Swapping side chains on a nanobody against CheW

The surface this nanobody covered on CheW, a chemotaxis protein from Bacillota, was a patch of exposed strand edges with a short helix and loops alongside, mixing hydrophobic and charged side chains. Every structure and binding outcome here was computed, and none came from an experiment.

CheW target: MKRIVIFGLGSELYGMDIYELQEIIRMVEITRIPKAPSFIEGVINLRGKVIPIIDLKKKFGIVGDENSSERRIIVANIGEQKAGLIVDHVSEVTTVRDEDIEQPPAVLGLESRFISGLAKLGERIVILLKADEILNAMEKKELKNLSEEETNDEASQNI

Starting nanobody: QVQLQESGGGSVQPGGSLTLSCAASGYTLSFVYMGWFRQAPGKENEGVAAILWSDGSTTYADSVKGRFTISRDNAKDTVYLRMNSLKPEDTAIYYCASALDSDYDPRLVNYWGQGTQVTVSS

Here is the predicted structure of the unmutated complex.
């Protein structure tokens, strides 16, 4: 048994284990950061914490340009950091039985390691993600640096 | 494993008061939206009141504003709903719930309690 949140990106449904996320919030104004890595939309202030924001459609190369009022930010644990993930909508929290989860097709290869399985929920197929695998090791390092700049001014202490 | 246990339901006359309690175990994160939904016979679930665990900010359904107060006790991992000036239309099963979203959408509830009956009748 696995409890997941189901969300949409483009025309497909995705799922993430609820233990990988902190909360779901409405879209808020995102502060853009000069020279931020391309996968970063910017940052937000969530109750005094700077949270980097990632647009999952852009990260996954999914075409979709509607500015839906149903967009949400999923605040998730990625490595040792938190990040906000922009999604097109959030549908529900549900339980998936282990027997209803299939392994991802082998043809996806290493570039799709963030896919942990495919859940069958009635007529729907839900692509299960590993939040910790959405970013590669270099991208996680970049995320950590961006999150830490608010608490560490050493970037301005160059020789 | 999160478990939610409600208590404090019962019967009361119109204008009376009740206080519901919801004790949480196995889940004490400061980023949880907790509170109550209610379901009257033949009606859909209605959000009643919610509190953000981390900072105590609250929201209320319009039908209960000014009569109901949600509060929390962080030391006991417990949320309270003080219900004053109760009306027959407040009769329902009240469910404690933990939700992931700031809108307190019942579809995004990750844990439900078992429910406690509140009956308001003369």
């Amino acid at each position: 048994m696995k409890r997941i949140v189901i969300f949409g990106l483009g025309s497909e449904l995705y799922g993430m284990d609820i233990y990988e996320l902190q909360e779901i919030i409405r879209m808020v104004e995102i502060t853009r950061i000069p020279k931020a890595p391309s996968f970063i939309e910017g940052v937000i202030n969530l109750r005094g914490k700077v949270i980097p924001i990632i647009d999952l459609k852009k990260k996954f190369g999914i075409v979709g340009d509607e500015n839906s009022s149903e967009r949400r930010i999923i605040v998730a644990n990625i490595g040792e950091q938190k990040a906000g993930l922009i999604v097109d909508h959030v549908s529900e929290v549900t339980t998936v039985r282990d027997e209803d989860i299939e392994q991802p097709p082998a043809v996806l290869g290493l570039e799709s390691r963030f896919i942990s399985g495919l859940a069958k929920l009635g007529e729907r197929i839900v692509i299960l993600l590993k939040a910790d695998e959405i970013l590669n090791a270099m991208e996680k390092k970049e995320l950590k640096n961006l999150s830490e700049e608010e608490t560490n001014d050493e970037a301005s202490q160059n020789i | 494993q999160v478990q939610l246990q409600e208590s404090g339901g019962g019967s009361v006359q119109p204008g009376g008061s009740l206080t519901l309690s919801c004790a949480a175990s196995g889940y004490t994160l400061s980023f949880v939206y907790m509170g109550w939904f209610r379901q009257a016979p033949g009606k859909e679930n209605e959000g009643v009141a919610a509190i953000l665990w981390s900072d105590g900010s609250t929201t209320y359904a319009d039908s209960v504003k000014g009569r109901f107060t949600i509060s929390r006790d962080n030391a006991k991992d417990t949320v309270y709903l003080r219900m004053n000036s109760l009306k027959p239309e407040d009769t329902a099963i009240y469910y404690c719930a933990s939700a992931l979203d700031s809108d307190y959408d019942p579809r995004l509830v990750n844990y439900w309690g078992q429910g406690t009956q509140v009956t308001v009748s003369s």

Numbering runs sequentially along each chain, with no antibody scheme. In the starting model, the nanobody's CDR3 made backbone hydrogen bonds with CheW's Ile24 and Val93, while CDR1 and CDR2 lay near the target's Gln22, Glu23 and Arg47. Every swap was in the nanobody, and each design was compared with the parent, meaning the best design up to then.

Design 1 had tyrosine in place of Phe31, lysine in place of Asn110 and phenylalanine in place of Tyr111. Phe31 had rested on CheW's Gln22 and Arg47, and Asn110 had made a backbone hydrogen bond to its Arg3. Tyr111 had touched the target's Arg3 and Ile18 and hydrogen-bonded to its Tyr19. Predicted affinity improved, and this became the parent. Tyr31 lay against CheW's Gln22 and Lys82, Lys110 kept the Arg3 bond and added contact with Ile18, and Phe111 touched only Ile18. The nanobody's Ser102 lost its backbone bond to Ile24. Lysine's long carbon chain may have helped cover Ile18, but no single swap could take the credit.

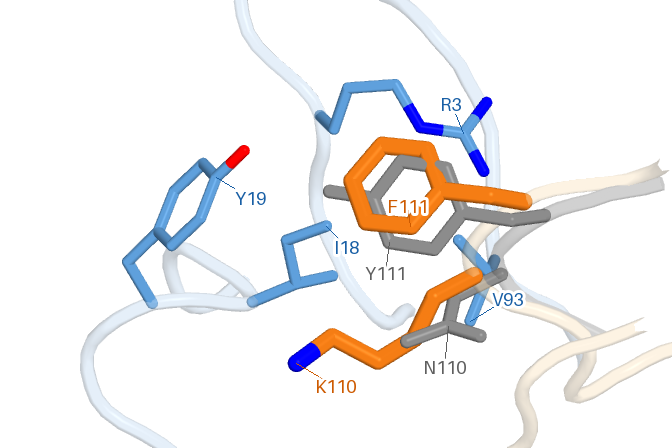
Lysine in place of Asn110 and phenylalanine in place of Tyr111 near CheW's Arg3, Ile18 and Tyr19, with old side chains gray, new ones orange and target residues blue. Throughout, dashed lines are the polar contacts of just the one model drawn; the text goes by what most predictions agree on, which may be fewer bonds.

Design 2 had arginine in place of Tyr31, lysine in place of Ser102 and threonine in place of Asp103. Tyr31 had touched CheW's Gln22 and Lys82, Ser102 had grazed its Ile24, and Asp103 had formed a salt bridge with its Arg26. In this variant, the modelled interaction was preserved, and the parent stayed. None of the new side chains held a steady contact, and the nanobody's Leu108 lost touch with Ile24 and Val90. The salt bridge therefore looked dispensable, at least in this combination.

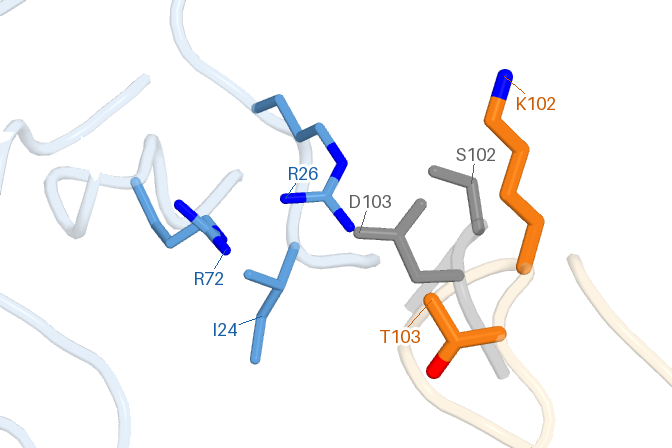
Threonine in place of Asp103 and lysine in place of Ser102, with CheW's Ile24, Arg26 and Arg72.

Design 3 had tryptophan in place of both Tyr31 and Asp101, and phenylalanine in place of Val109. Tyr31 had met CheW's Gln22 and Lys82, Asp101 had leaned on its Ile24, and Val109 had brushed its Arg3 and Val93. This one was dropped, with far worse predicted binding. The model could not place the nanobody reliably. Every swap added bulk, so crowding was plausible, though its source was unclear.

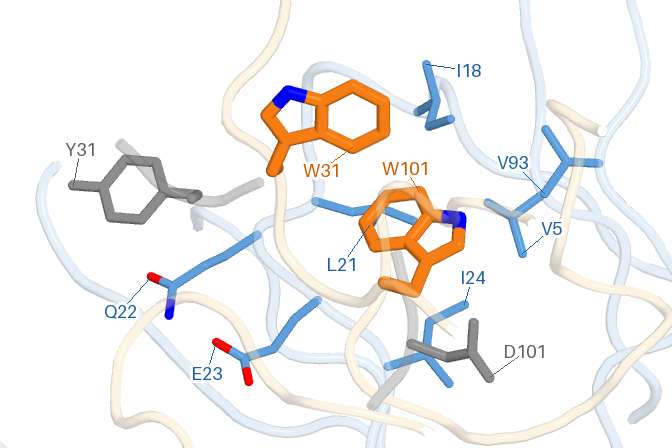
Tryptophan in place of Asp101 and Tyr31, with CheW residues including Gln22, Glu23 and Ile24.

Design 4 had aspartate in place of Ser54, tyrosine in place of Arg107 and tryptophan in place of Phe111. Ser54 had just reached CheW's Arg47, and Phe111 had sat on its Ile18. Arg107 had lain along the target's Glu92, with a backbone bond to Val93. With these swaps, predicted affinity stayed put, as did the parent. Asp54 formed a salt bridge with Arg47, Tyr107 kept the arginine's contacts, and Trp111 covered Ile18 and Tyr19, while the nanobody's Asp101 left Ile24. Either the additions were worth little or gains and losses cancelled.

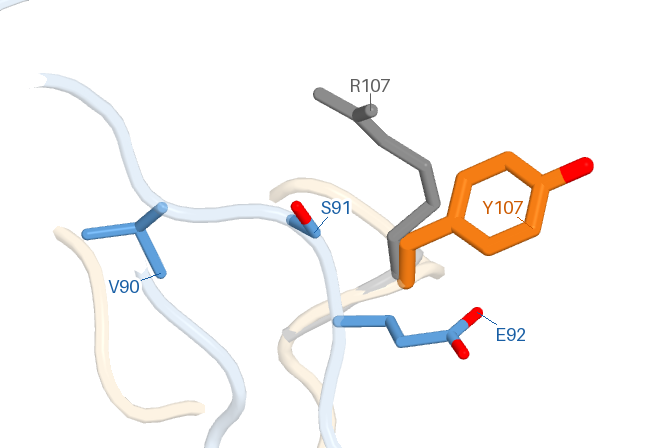
Tyrosine in place of Arg107, with CheW's Val90, Ser91 and Glu92.

Design 5 had valine in place of Leu108, which had nestled against CheW's Ile24, Val90 and Glu92. The predicted effect on binding was negative, so the swap was not kept. Val108 only skimmed those residues and Val93, and new contact between the nanobody's Val2 and CheW's Tyr19 did not compensate. Valine is hydrophobic too but a carbon shorter, so this largely nonpolar spot probably needed leucine's reach.

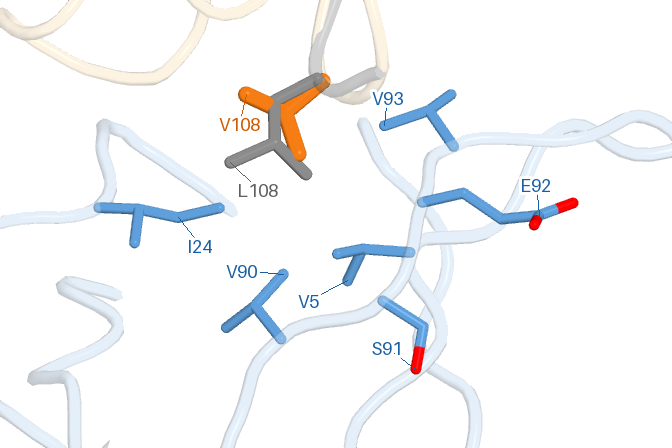
Valine in place of Leu108, with CheW residues including Ile24, Val90 and Glu92.

Design 6 had phenylalanine in place of Tyr33, glutamine in place of Leu100 and lysine in place of Arg107. Tyr33 had hydrogen-bonded to CheW's Glu23, and Leu100 had touched its Leu21 and Ile24, pairing backbones with the latter. Arg107 had held the target's Glu92 and Val93. Binding fell sharply, per the model, and the parent stayed. No trustworthy arrangement of the complex emerged. Removing the hydroxyl that served Glu23 and putting a polar amide among hydrophobic residues were both plausible causes.

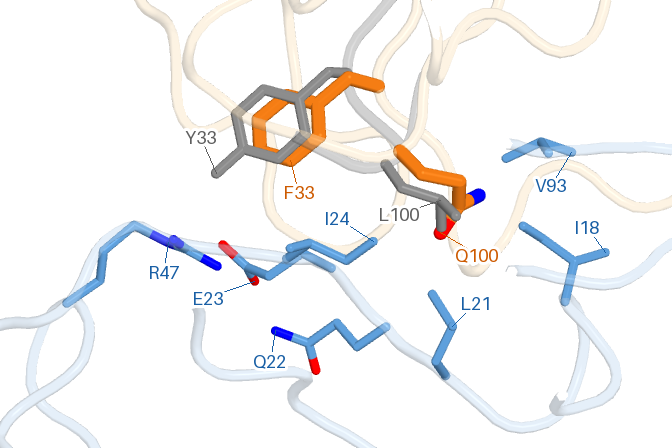
Glutamine in place of Leu100 and phenylalanine in place of Tyr33, with CheW residues including Leu21, Glu23 and Ile24.

Design 7 had valine in place of Phe111, which had rested on CheW's Ile18. Computed affinity was retained, leaving the parent unchanged. Val111 made no lasting contact. Elsewhere, the nanobody's Ser102 regained its backbone bond to Ile24, Asp103 formed a salt bridge with CheW's Arg72, and Lys110 touched its Tyr19. The ring seemed optional, perhaps because these contacts made up for it.

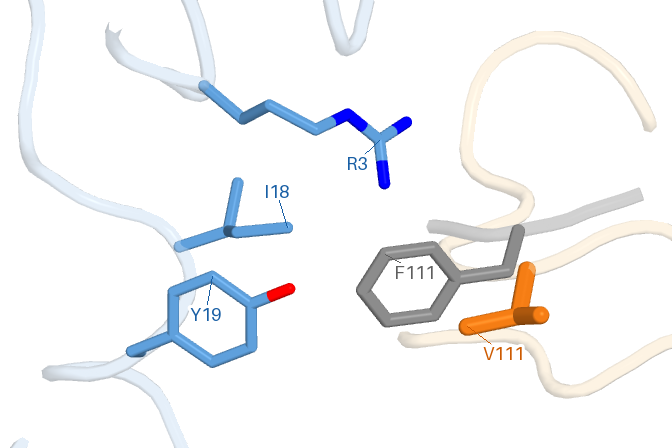
Valine in place of Phe111, with CheW's Arg3, Ile18 and Tyr19.

Design 8 had valine in place of Asp101, which had leaned on CheW's Ile24. In this variant, the predicted interaction was strengthened, and it became the parent. Val101 touched the same isoleucine. The nanobody's Leu100 traded contact with CheW's Leu21 for Glu23, and Leu108 came off Ile24. A compact nonpolar group probably suited Ile24 better than a carboxylate, which is costly to shield from water, and valine also favors an extended backbone.

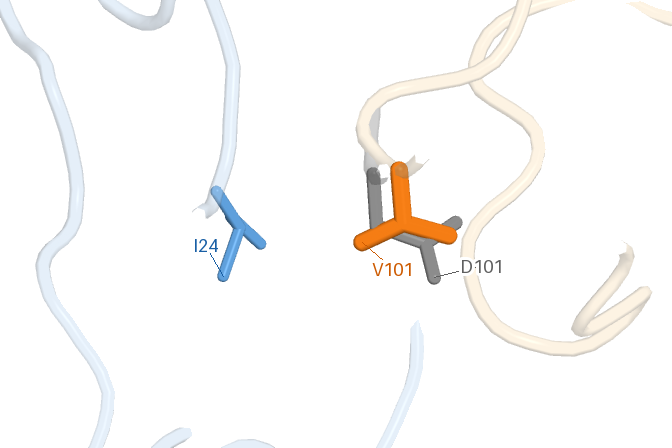
Valine in place of Asp101, with CheW's Ile24.

Design 9 had phenylalanine in place of Tyr33, tyrosine in place of Arg107 and isoleucine in place of Val109. Tyr33 had hydrogen-bonded to CheW's Glu23, and Val109 had been loosely near its Arg3 and Val93. Arg107 had lain on the target's Glu92 and bonded to the backbone of Ser91 and Val93. This variant was discarded, being predicted to bind far worse. Phe33 hardly reached Glu23, which the nanobody's Leu100 also left. Tyr107 kept only the Val93 bond, and Ile109 made a backbone bond to Arg3. Since Tyr107 had been tolerated in design 4, suspicion fell on the missing hydroxyl at 33, although that swap was never tested alone.

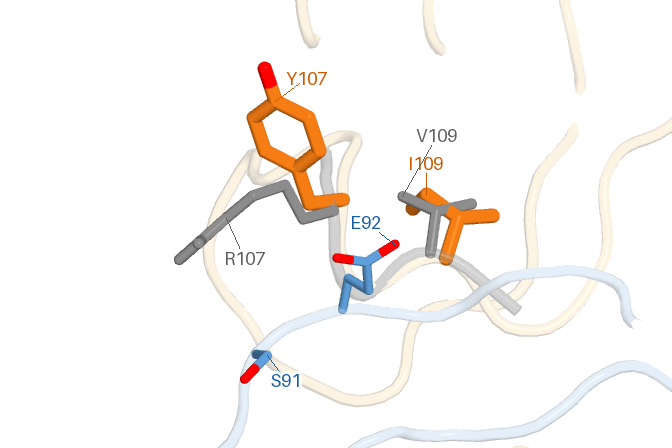
Tyrosine in place of Arg107 and isoleucine in place of Val109, with CheW's Ser91 and Glu92.

Design 10 had glycine in place of both Tyr27 and Leu108, and arginine in place of Tyr33. Tyr27 had touched CheW's Tyr19, Tyr33 had bonded to its Glu23, and Leu108 had covered its Val90 and Glu92. With these swaps, expected affinity decreased greatly, and the parent stood. The model found no dependable binding position. Stripping the side chain from 108 fitted the loss seen with valine there, but either other swap could have contributed.

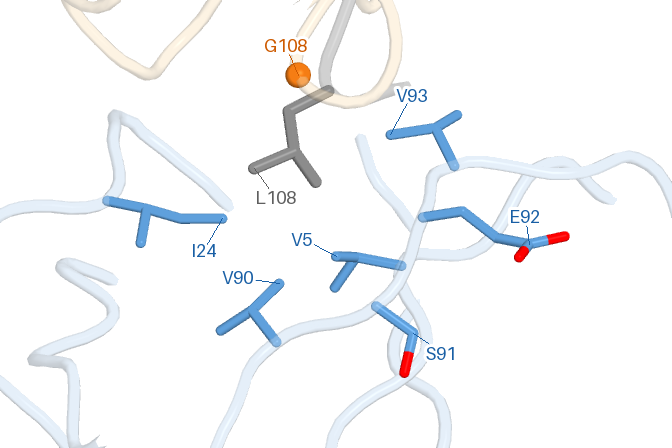
Glycine in place of Leu108, with the variant laid onto the parent's pose near CheW's Ile24, Val90 and Glu92.

Design 11 had tyrosine in place of Lys110. The lysine had lain on CheW's Ile18, made a backbone bond to its Arg3 and hydrogen-bonded to the backbone of its Leu21. The computed effect on binding was strongly negative, and lysine stayed. The docking became too uncertain to read contacts from. Asparagine and lysine had both been accommodated here, so the broad, rigid ring may simply not have fitted.

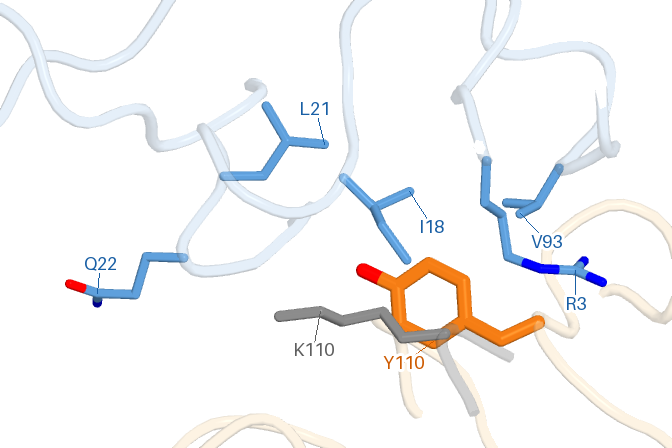
Tyrosine in place of Lys110, with CheW residues including Arg3, Ile18 and Leu21.

Design 12 had aspartate in place of Arg107, which had run along CheW's Glu92 and bonded to the backbone of its Ser91 and Val93. Binding dropped steeply, per the model, and arginine stayed. Asp107 kept only the backbone bond to Val93, while the nanobody's Val32 and Leu100 lost contact with Glu23. A short, negative side chain probably could not lie along Glu92 and was repelled by it, whereas neutral tyrosine had managed in design 4.

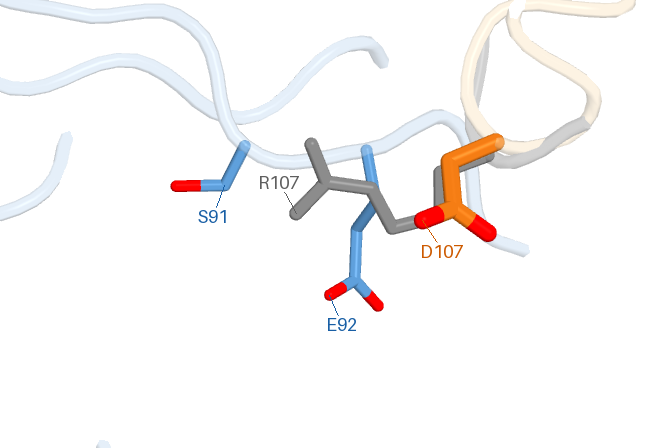
Aspartate in place of Arg107, with CheW's Ser91 and Glu92.

Design 13 had leucine in place of Val101, which had sat against CheW's Ile24. Predicted affinity was greatly diminished, so valine stayed. The model gave no reliable complex. Hydrophobicity alone was evidently not enough. Leucine is bulkier than valine or the original aspartate, so space may have been tight, which would also fit the tryptophan in design 3.

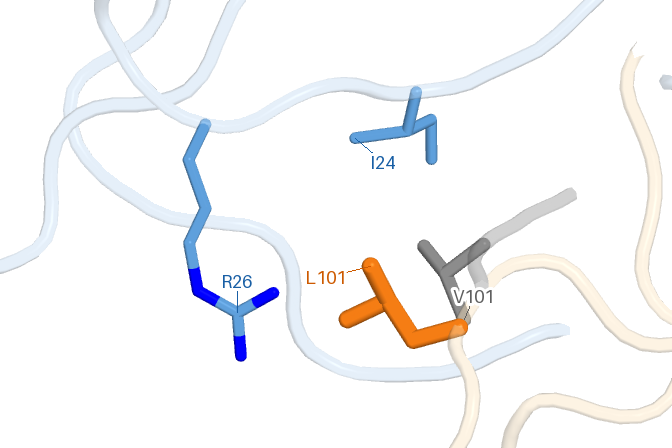
Leucine in place of Val101, with CheW's Ile24 and Arg26.

Design 14 had tyrosine in place of both Asp103 and Phe111, and glycine in place of Lys110. Asp103 had paired with CheW's Arg26, Lys110 had engaged its Arg3, Ile18 and Leu21, and Phe111 had covered its Ile18 and Tyr19. In this variant, the modelled interaction was severely weakened, and the parent remained. The nanobody's placement was again uncertain. Positions 103 and 111 had tolerated other residues, making the loss of lysine the leading suspect, though an unproven one.

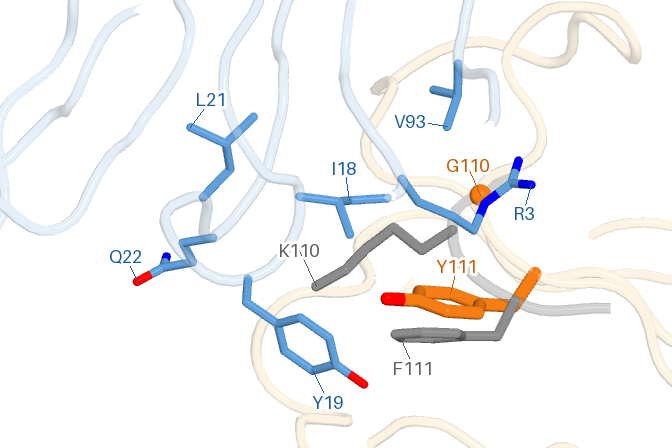
Glycine in place of Lys110 and tyrosine in place of Phe111, with CheW residues including Arg3, Ile18, Tyr19 and Leu21.

Design 15 had tyrosine in place of Ser54, which had made only glancing contact with CheW's Arg47. The prediction was no gain and no loss, so the parent stayed. Tyr54 lay against Arg47 and hydrogen-bonded to its backbone, while the nanobody's Leu100 lost contact with Glu23. As in design 4, engaging this loop arginine brought no net benefit, perhaps because it was exposed to water.

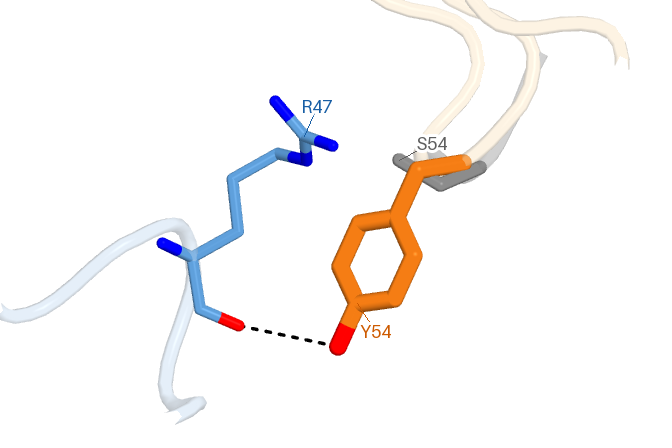
Tyrosine in place of Ser54, with CheW's Arg47.

The best overall was design 8, carrying tyrosine in place of Phe31, valine in place of Asp101, lysine in place of Asn110 and phenylalanine in place of Tyr111. It was predicted to bind far better than the starting nanobody, with a confidently modelled interface.

Final nanobody: QVQLQESGGGSVQPGGSLTLSCAASGYTLSYVYMGWFRQAPGKENEGVAAILWSDGSTTYADSVKGRFTISRDNAKDTVYLRMNSLKPEDTAIYYCASALVSDYDPRLVKFWGQGTQVTVSS

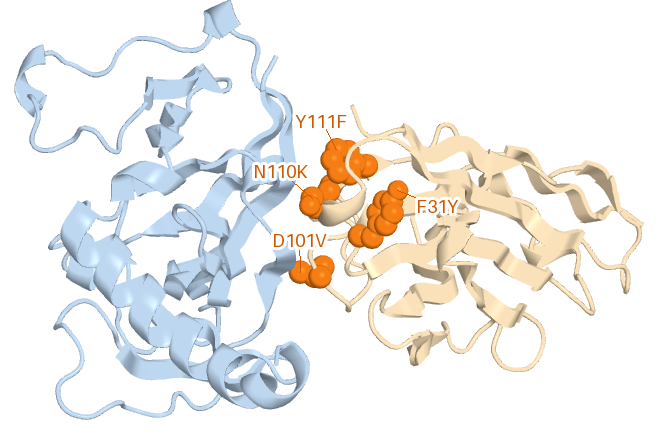
The final complex, with CheW pale blue, the nanobody pale orange and side chains that differ from the start as orange spheres.

For this face of CheW, the predictions favored a CDR3 paired backbone to backbone with the target's Ile24 and Val93, supported by side chains of well-matched size. Single swaps supported compact, hydrophobic valine at nanobody position 101 against Ile24, and leucine at 108 to reach Val90 and Glu92. They also supported slender lysine at 110 across Ile18, and a long side chain such as arginine at 107 along Glu92. The nanobody's Tyr33, with its hydroxyl on Glu23, and Leu100 against Ile24 looked worth keeping, though both were changed only in combinations.

Nanobody positions 31, 54, 102, 103 and 111 seemed more forgiving, and extra salt bridges brought no net predicted gain. The things to avoid, by these predictions, were more bulk at 101, a shorter side chain at 108, an aromatic ring at 110 and a negative charge at 107.